User: The target is an iron-sulfur cluster biosynthesis family protein from Bacillaceae: MNIYITESAETELLSRRPELTSNLLLIKFDIDGCGCVVSGVSKLIEVKEISEGEELLLCNSKCLKVAVQTQYKWAYDNTIIIEYSTTAKMFQLKSPNEMLNPRMMFVPLV

The starting nanobody, numbered sequentially rather than by an antibody scheme, is: QVQLVESGGGLAKPGGSLRLSCVATGTIISLNKAGWYRQAPGKDRELVAEILNPSNITYADSVKGRFTISRDDAKNAVYLQMSDLKSEDTAVYYCNIVQRVSVSGEMFLVPYWGQGTRVTVSS

A model of the two together, with the target as the first chain:
């Protein structure tokens, strides 16, 4: 599984949080569900280190490192894309074949 | 709606073989993460095998080397080849598929289960 960060997304992330050169990004699937259905929204979260149950992805960026929750890795396509839409002023999570989250929140460290 | 139909269970002798089949029907665009679980009398349901793709397959330790999971995406089918059967393999076997559905930035992980097919291994 790998991730591609577009130039617009990398520029926007580093503009907001230069500390991302030392910290990491986590694509977190925030769970809301019961019983036989689990649902959630993906968010892009700044973290200082990855935890147990999280793993780094192969990434095109020289500056940024990106991780996912291992238990939900299968739910994504083999390649995913972080985009920043200047029109929508939002980060987006995509795959080559679909829009996964058109309005992905970025949550920086306080 | 997705429906799963299992077949291929039955009675076997120790050392014998069975091949379980699970065919998914309904509004599946592609076969997603799929697996086989089993439940013996008085025990909890346990994972037997699961497959995402040919390079990502997981087996329970108790069946490793004896069972083989495979899939046929053209038929929306998943199979469990069971060899060297033991009395401990006696259980009801359930097919499971978990499908991803994305709607307006929300991801739904929806499990589907078959009704089960009984496997009995006895001398």
């Amino acid at each position: 599984m790998n991730i591609y960060i577009t130039e617009s997304a990398e520029t926007e992330l580093l503009s907001r949080r230069p500390e991302l050169t030392s910290n990491l990004l986590l694509i977190k699937f925030d769970i809301d569900g019961c019983g036989c259905v689990v649902s959630g929204v993906s968010k892009l979260i700044e973290v200082k280190e990855i935890s147990e149950g999280e793993e780094l992805l192969l990434c095109n960026s020289k500056c940024l490192k990106v991780a996912v929750q291992t238990q939900y890795k299968w739910a994504y396509d083999n390649t995913i894309i972080i985009e920043y839409s200047t029109t929508a002023k939002m980060f987006q999570l995509k795959s080559p074949n679909e829009m996964l989250n058109p309005r992905m929140m970025f949550v920086p460290l306080v | 709606q997705v429906q799963l139909v299992e077949s291929g269970g039955g009675l076997a002798k120790p050392g014998g073989s069975l091949r379980l089949s699970c065919v998914a029907t309904g509004t599946i665009i592609s076969l997603n993460k799929a697996g086989w679980y089993r439940q013996a009398p008085g025990k909890d349901r346990e994972l037997v095998a699961e497959i995402l793709n040919p390079s990502n397959i997981t087996y329970a330790d108790s069946v490793k080397g004896r069972f083989t999971i495979s899939r046929d995406d053209a038929k929306n089918a998943v199979y469990l080849q069971m060899s060297d059967l033991k009395s401990e393999d006696t259980a009801v076997y359930y097919c499971n598929i978990v499908q991803r559905v994305s709607v307006s930035g929300e991801m739904f992980l929806v499990p589907y289960w078959g009704q089960g097919t009984r496997v009995t291994v006895s001398s």

Where does it sit?

Advisor: Its CDR3 runs along the target strand containing V38 to G40, and all three CDRs meet the target's helical W74. Every structure and outcome here is computed, not measured.

User: Binder L52 in CDR2 and V98 in CDR3 touch target W74, while CDR3's M107 meets target F29, A75 and Y76. Is it correct that the L52M, V98F, M107W mutant outperforms the parent sequence?

Advisor: No, it is predicted to underperform, with no reliable pose. Crowding is plausible, but no single substitution can be blamed.

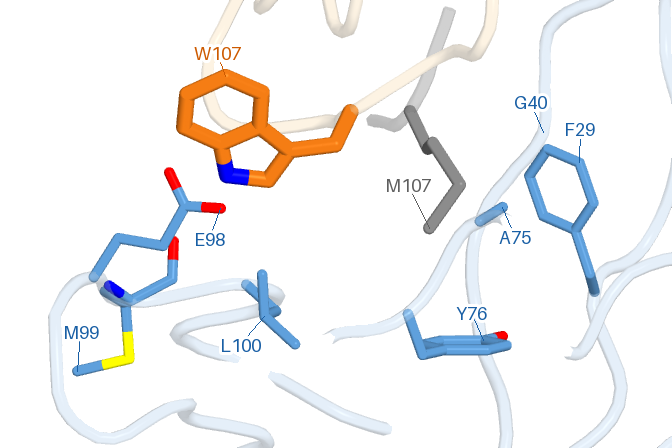
M107W overlaid on the parent pose near target F29, A75 and Y76, with the old side chain gray, the new orange and the target blue. Each close-up shows one of several predicted models, with close polar atoms joined by dashes; the description keeps to bonds found in a majority of the models.

User: In CDR3, F108 touches target S39, and L109 touches target F29, Y72 and W74. Are F108H and L109Y expected to increase affinity?

Advisor: No real change is expected, so the parent stays. H108 still meets target S39. Y109 gains a hydrogen bond to the target's A75 backbone but leaves Y72, and binder V98 loses target W74. Gains and losses may cancel.

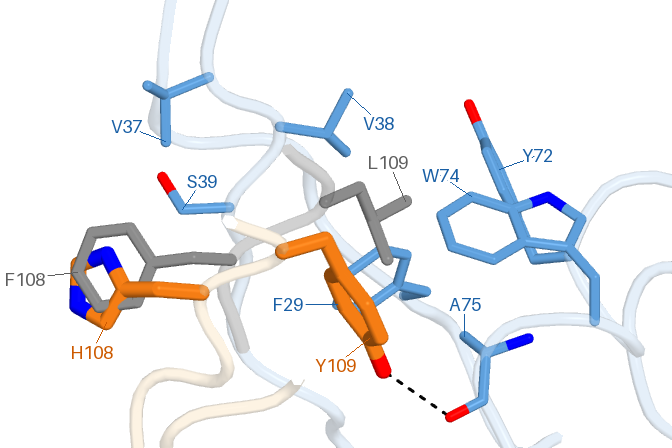
L109Y and F108H near target F29, S39, W74 and A75.

User: CDR1's K33 rests against target W74, and CDR3's G105 skims target G40, V41 and L100 to P102. Tell me what K33F with G105M does to affinity.

Advisor: It sharply lowers predicted affinity, leaving the pose uncertain. Either larger side chain might be hard to accommodate.

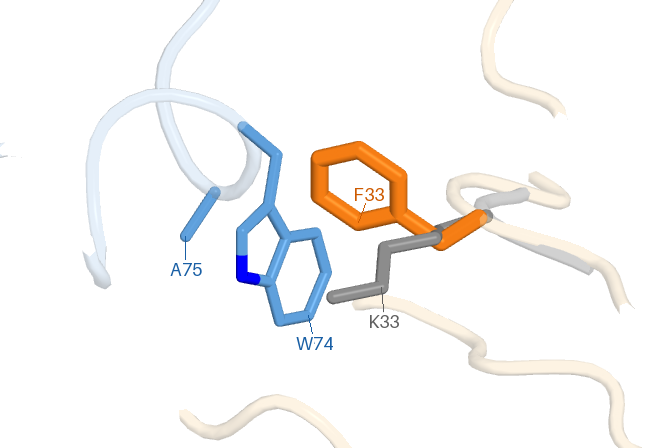
K33F overlaid on the parent pose beside target W74 and A75.

User: CDR3's R100 forms salt bridges with target D77 and E98 and hydrogen-bonds to the A75 backbone. Is the R100N mutant a stronger binder or a weaker one?

Advisor: Much weaker, in the prediction, and it cannot be placed reliably. Asparagine probably lacks the reach and charge for this acidic patch.

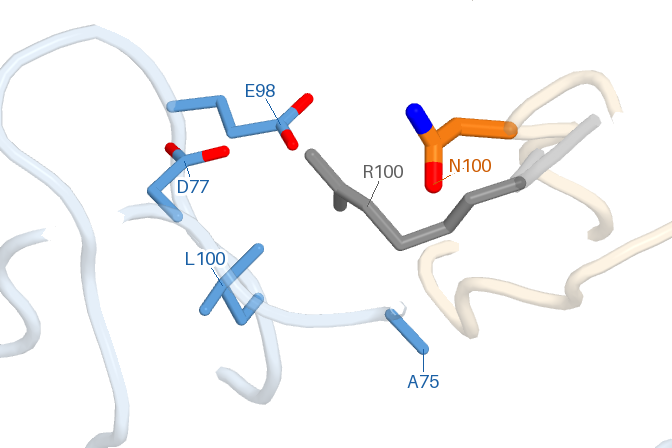
R100N overlaid on the parent pose near target A75, D77 and E98.

User: CDR3's S102 only grazes target E98 and L100. Is the binder improved by S102Q?

Advisor: It appears not; modelled binding worsens greatly and no clear pose emerges. Such faint contacts do not explain the loss.

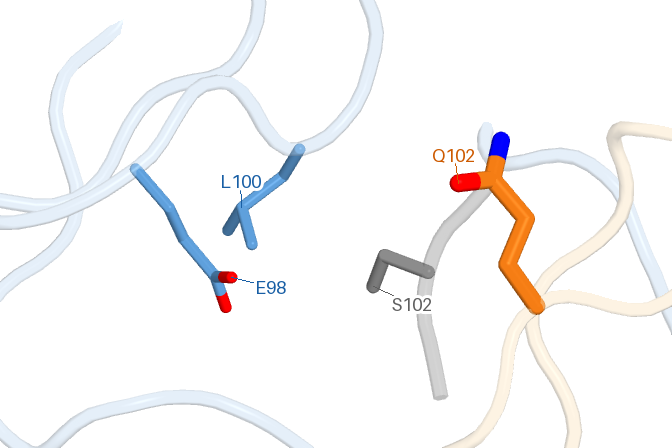
S102Q overlaid on the parent pose beside target E98 and L100.

User: CDR3's P111 touches target C36. How would P111Q with R100Y, replacing that salt-bridging arginine, change engagement?

Advisor: Predicted engagement weakens greatly, without a dependable pose. Losing the charge could be enough, though the two effects are not separated.

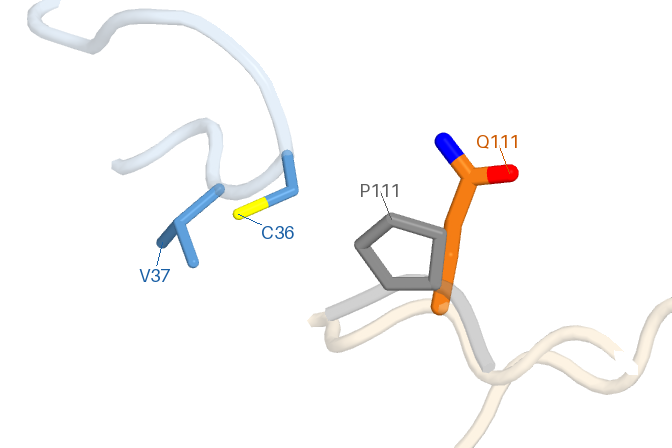
P111Q overlaid on the parent pose near target C36 and V37.

User: Binder F108 lies against target S39. Is it correct that F108I outperforms the parent sequence?

Advisor: No, it is predicted to fall far short, and its placement is unresolved. That lone contact offers little explanation.

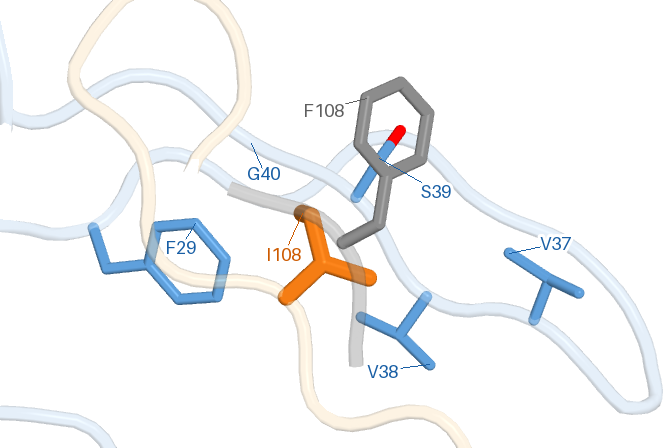
F108I overlaid on the parent pose along target V37 to G40.

User: CDR3's E106 hydrogen-bonds to target S39 and touches V41. Is E106Q with R100V, at the acidic patch, expected to increase affinity?

Advisor: No, a large decrease is expected, with no trustworthy pose. Valine cannot form salt bridges, a likely cause, but E106Q may contribute.

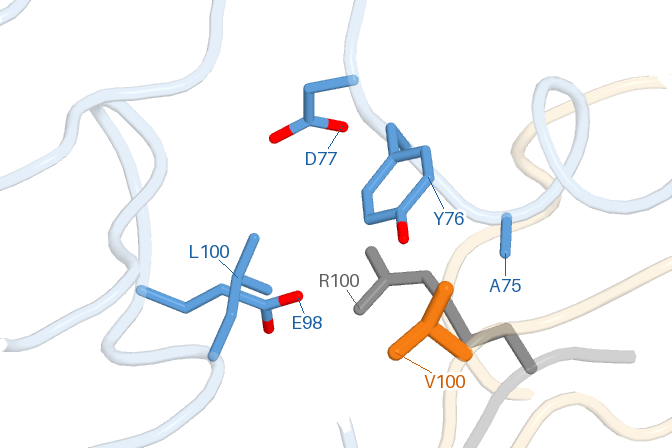
R100V near target A75, D77 and E98.

User: Tell me what P111F, replacing the proline against target C36, does to affinity.

Advisor: It raises predicted affinity and becomes the parent sequence. F111 nestles among target I31, V38 and Y72 and bonds to the V38 backbone. Binder Y112 gains target V37, binder W113 bonds to the target's C36 backbone, and binder F108 leaves target S39.

Unlike proline, phenylalanine has a backbone NH to donate. That probably helps the strand pairing shift and extend while the ring covers a hydrophobic patch.

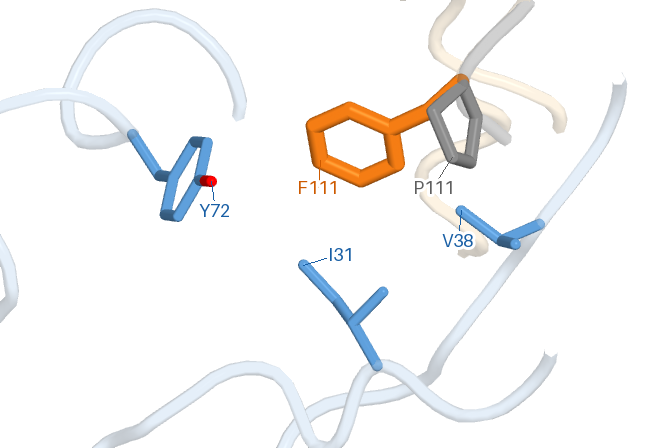
P111F among target I31, V38 and Y72, with the old binder overlaid on the new pose.

User: Binder K33 now hydrogen-bonds to the target's Q71 backbone and touches W74, while binder F108 meets target V41. Is the K33L, F108I mutant stronger or weaker?

Advisor: It is a stronger binder by prediction, and both substitutions carry forward. L33 lies against target Y72 and W74, binder Y37 and E50 gain hydrogen bonds to target Q71, and I108 hardly reaches the target.

Leucine plausibly suits the aromatic surface, though neither substitution is isolated here. F108I alone fared badly earlier, so its context seems to matter.

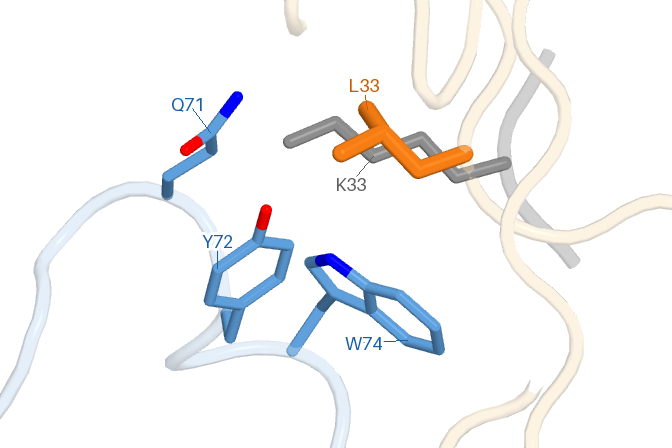
K33L beside target Q71, Y72 and W74.

User: CDR3's Y112 leans on target V37. Is the binder improved by Y112A?

Advisor: It appears not; predicted binding is far worse and the pose becomes doubtful. Alanine probably leaves that valine uncovered.

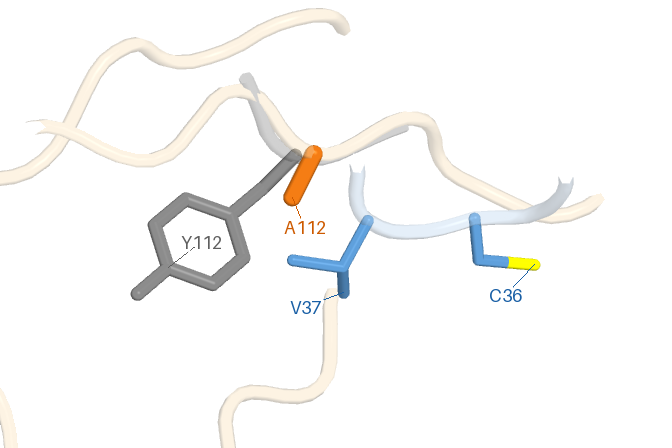
Y112A overlaid on the parent pose near target C36 and V37.

User: Binder L33 touches target Y72 and W74, and binder R100 pairs with target E98. How would L33D and R100Y change engagement?

Advisor: They weaken it severely in the model, which settles on no pose. A charge against aromatic rings and a lost salt bridge could both hurt.

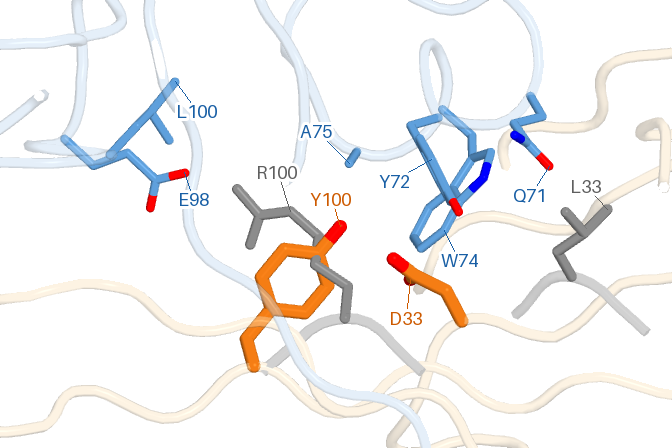
R100Y and L33D near target Y72, W74 and E98.

User: CDR1's S30 and L31 make no lasting target contact, while binder E106 touches target V41 and P102. Is it correct that S30R, L31I and E106I outperform the parent sequence?

Advisor: Yes, this mutant is predicted to do better and becomes the parent. R30 and I31 still lack steady contacts, I106 keeps the same neighbors, and binder S102 loses a hydrogen bond to target E98. Isoleucine may suit valine and proline better than glutamate does, but the credit cannot be divided.

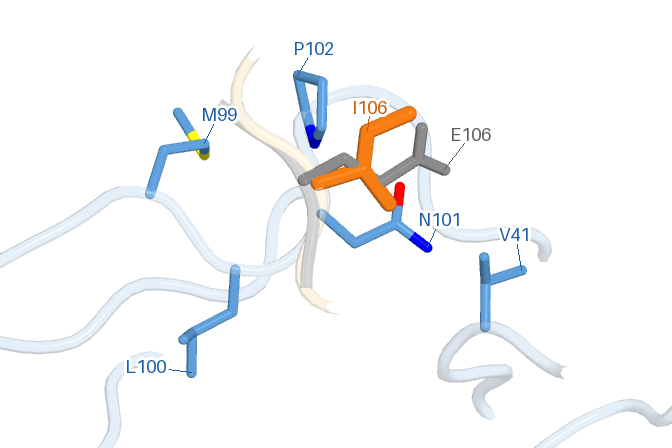
E106I beside target V41 and P102.

User: Is L33F, replacing the leucine against target Y72 and W74, expected to increase affinity?

Advisor: No, a large decrease is expected. F33 touches target Q71 and W74 but loses Y72, suggesting that the rigid ring fits less well.

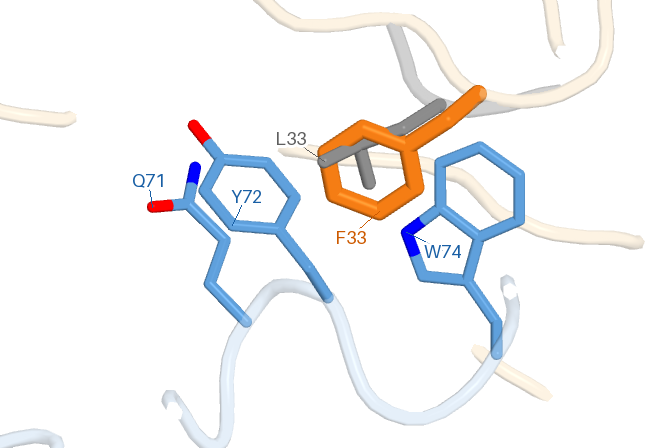
L33F beside target Q71, Y72 and W74.

User: Binder V98 touches target W74, and binder G105 brushes target M99 to P102. Tell me what V98T with G105R does to affinity.

Advisor: Predicted affinity drops steeply, with no convincing pose. Threonine adds polarity beside the tryptophan, and replacing glycine may strain the loop; either could be responsible.

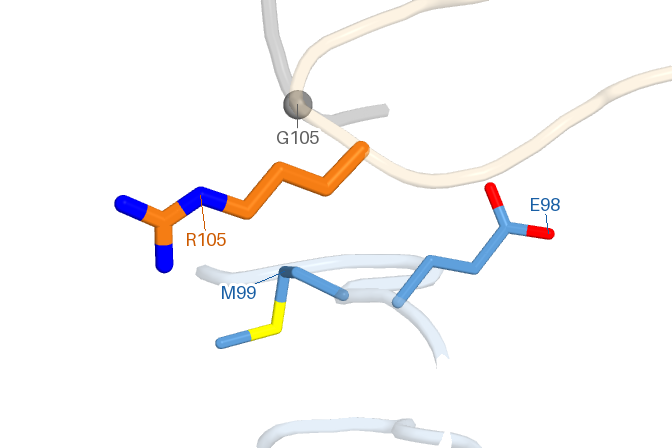
G105R overlaid on the parent pose near target E98 and M99.

User: Binder R100 pairs with target E98, binder L109 touches target F29, Y72 and W74, and binder F111 touches target I31, V38 and Y72. Is the R100S, L109D, F111H mutant stronger or weaker?

Advisor: Far weaker, as modelled, and its pose is unsettled. It removes the salt bridge and puts polar groups on hydrophobic surfaces, and any of these could matter.

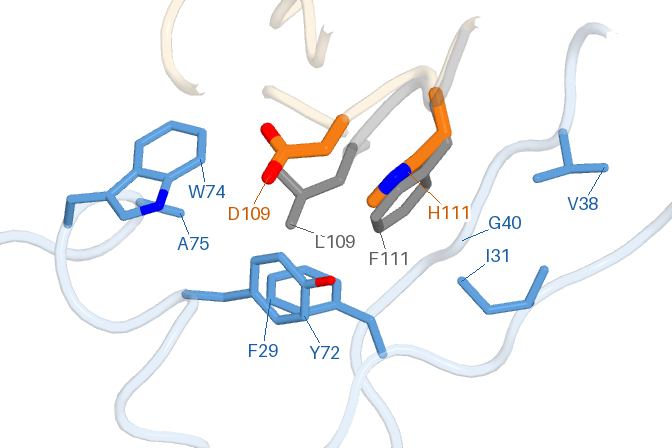
L109D and F111H overlaid on the parent pose near target F29, I31, Y72 and W74.

User: Which design is best overall, and what does this target want?

Advisor: The best carries S30R, L31I, K33L, E106I, F108I and P111F. It is predicted to bind far better than the start, with a confidently modelled interface: QVQLVESGGGLAKPGGSLRLSCVATGTIIRINLAGWYRQAPGKDRELVAEILNPSNITYADSVKGRFTISRDDAKNAVYLQMSDLKSEDTAVYYCNIVQRVSVSGIMILVFYWGQGTRVTVSS

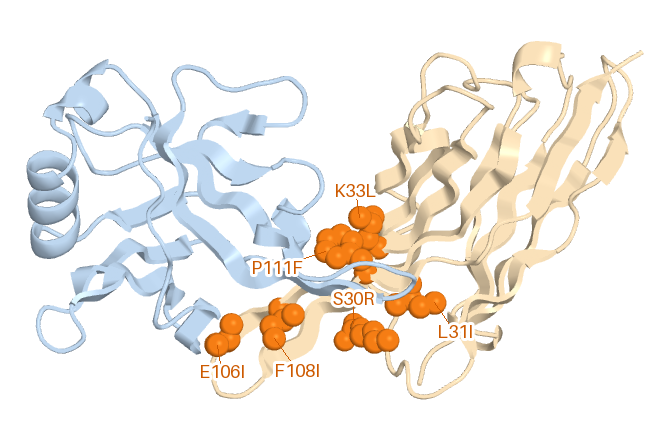
The final complex, with the target pale blue, the binder pale orange and side chains that differ from the start as orange spheres.

The predictions favor an extended binder strand, with M107, L109, F111 and W113 hydrogen-bonding through their backbones to target L100, G40, V38 and C36. Hydrophobic side chains at binder 107, 109 and 111 cover target F29, I31 and Y72, while binder Y112 covers target V37 and binder I106 meets target V41 and P102.

Around target W74, they favor aliphatic side chains such as binder L33, L52 and V98. Binder R100 supplies the positive charge for target E98, and binder Y37 and E50 offer polar partners for target Q71.

They disfavor replacing binder R100, or placing phenylalanine at 33, glutamine at 102, proline at 111 or alanine at 112. Replacing binder G105 and adding charges against the aromatic surface also look risky, though those changes appear only in combinations.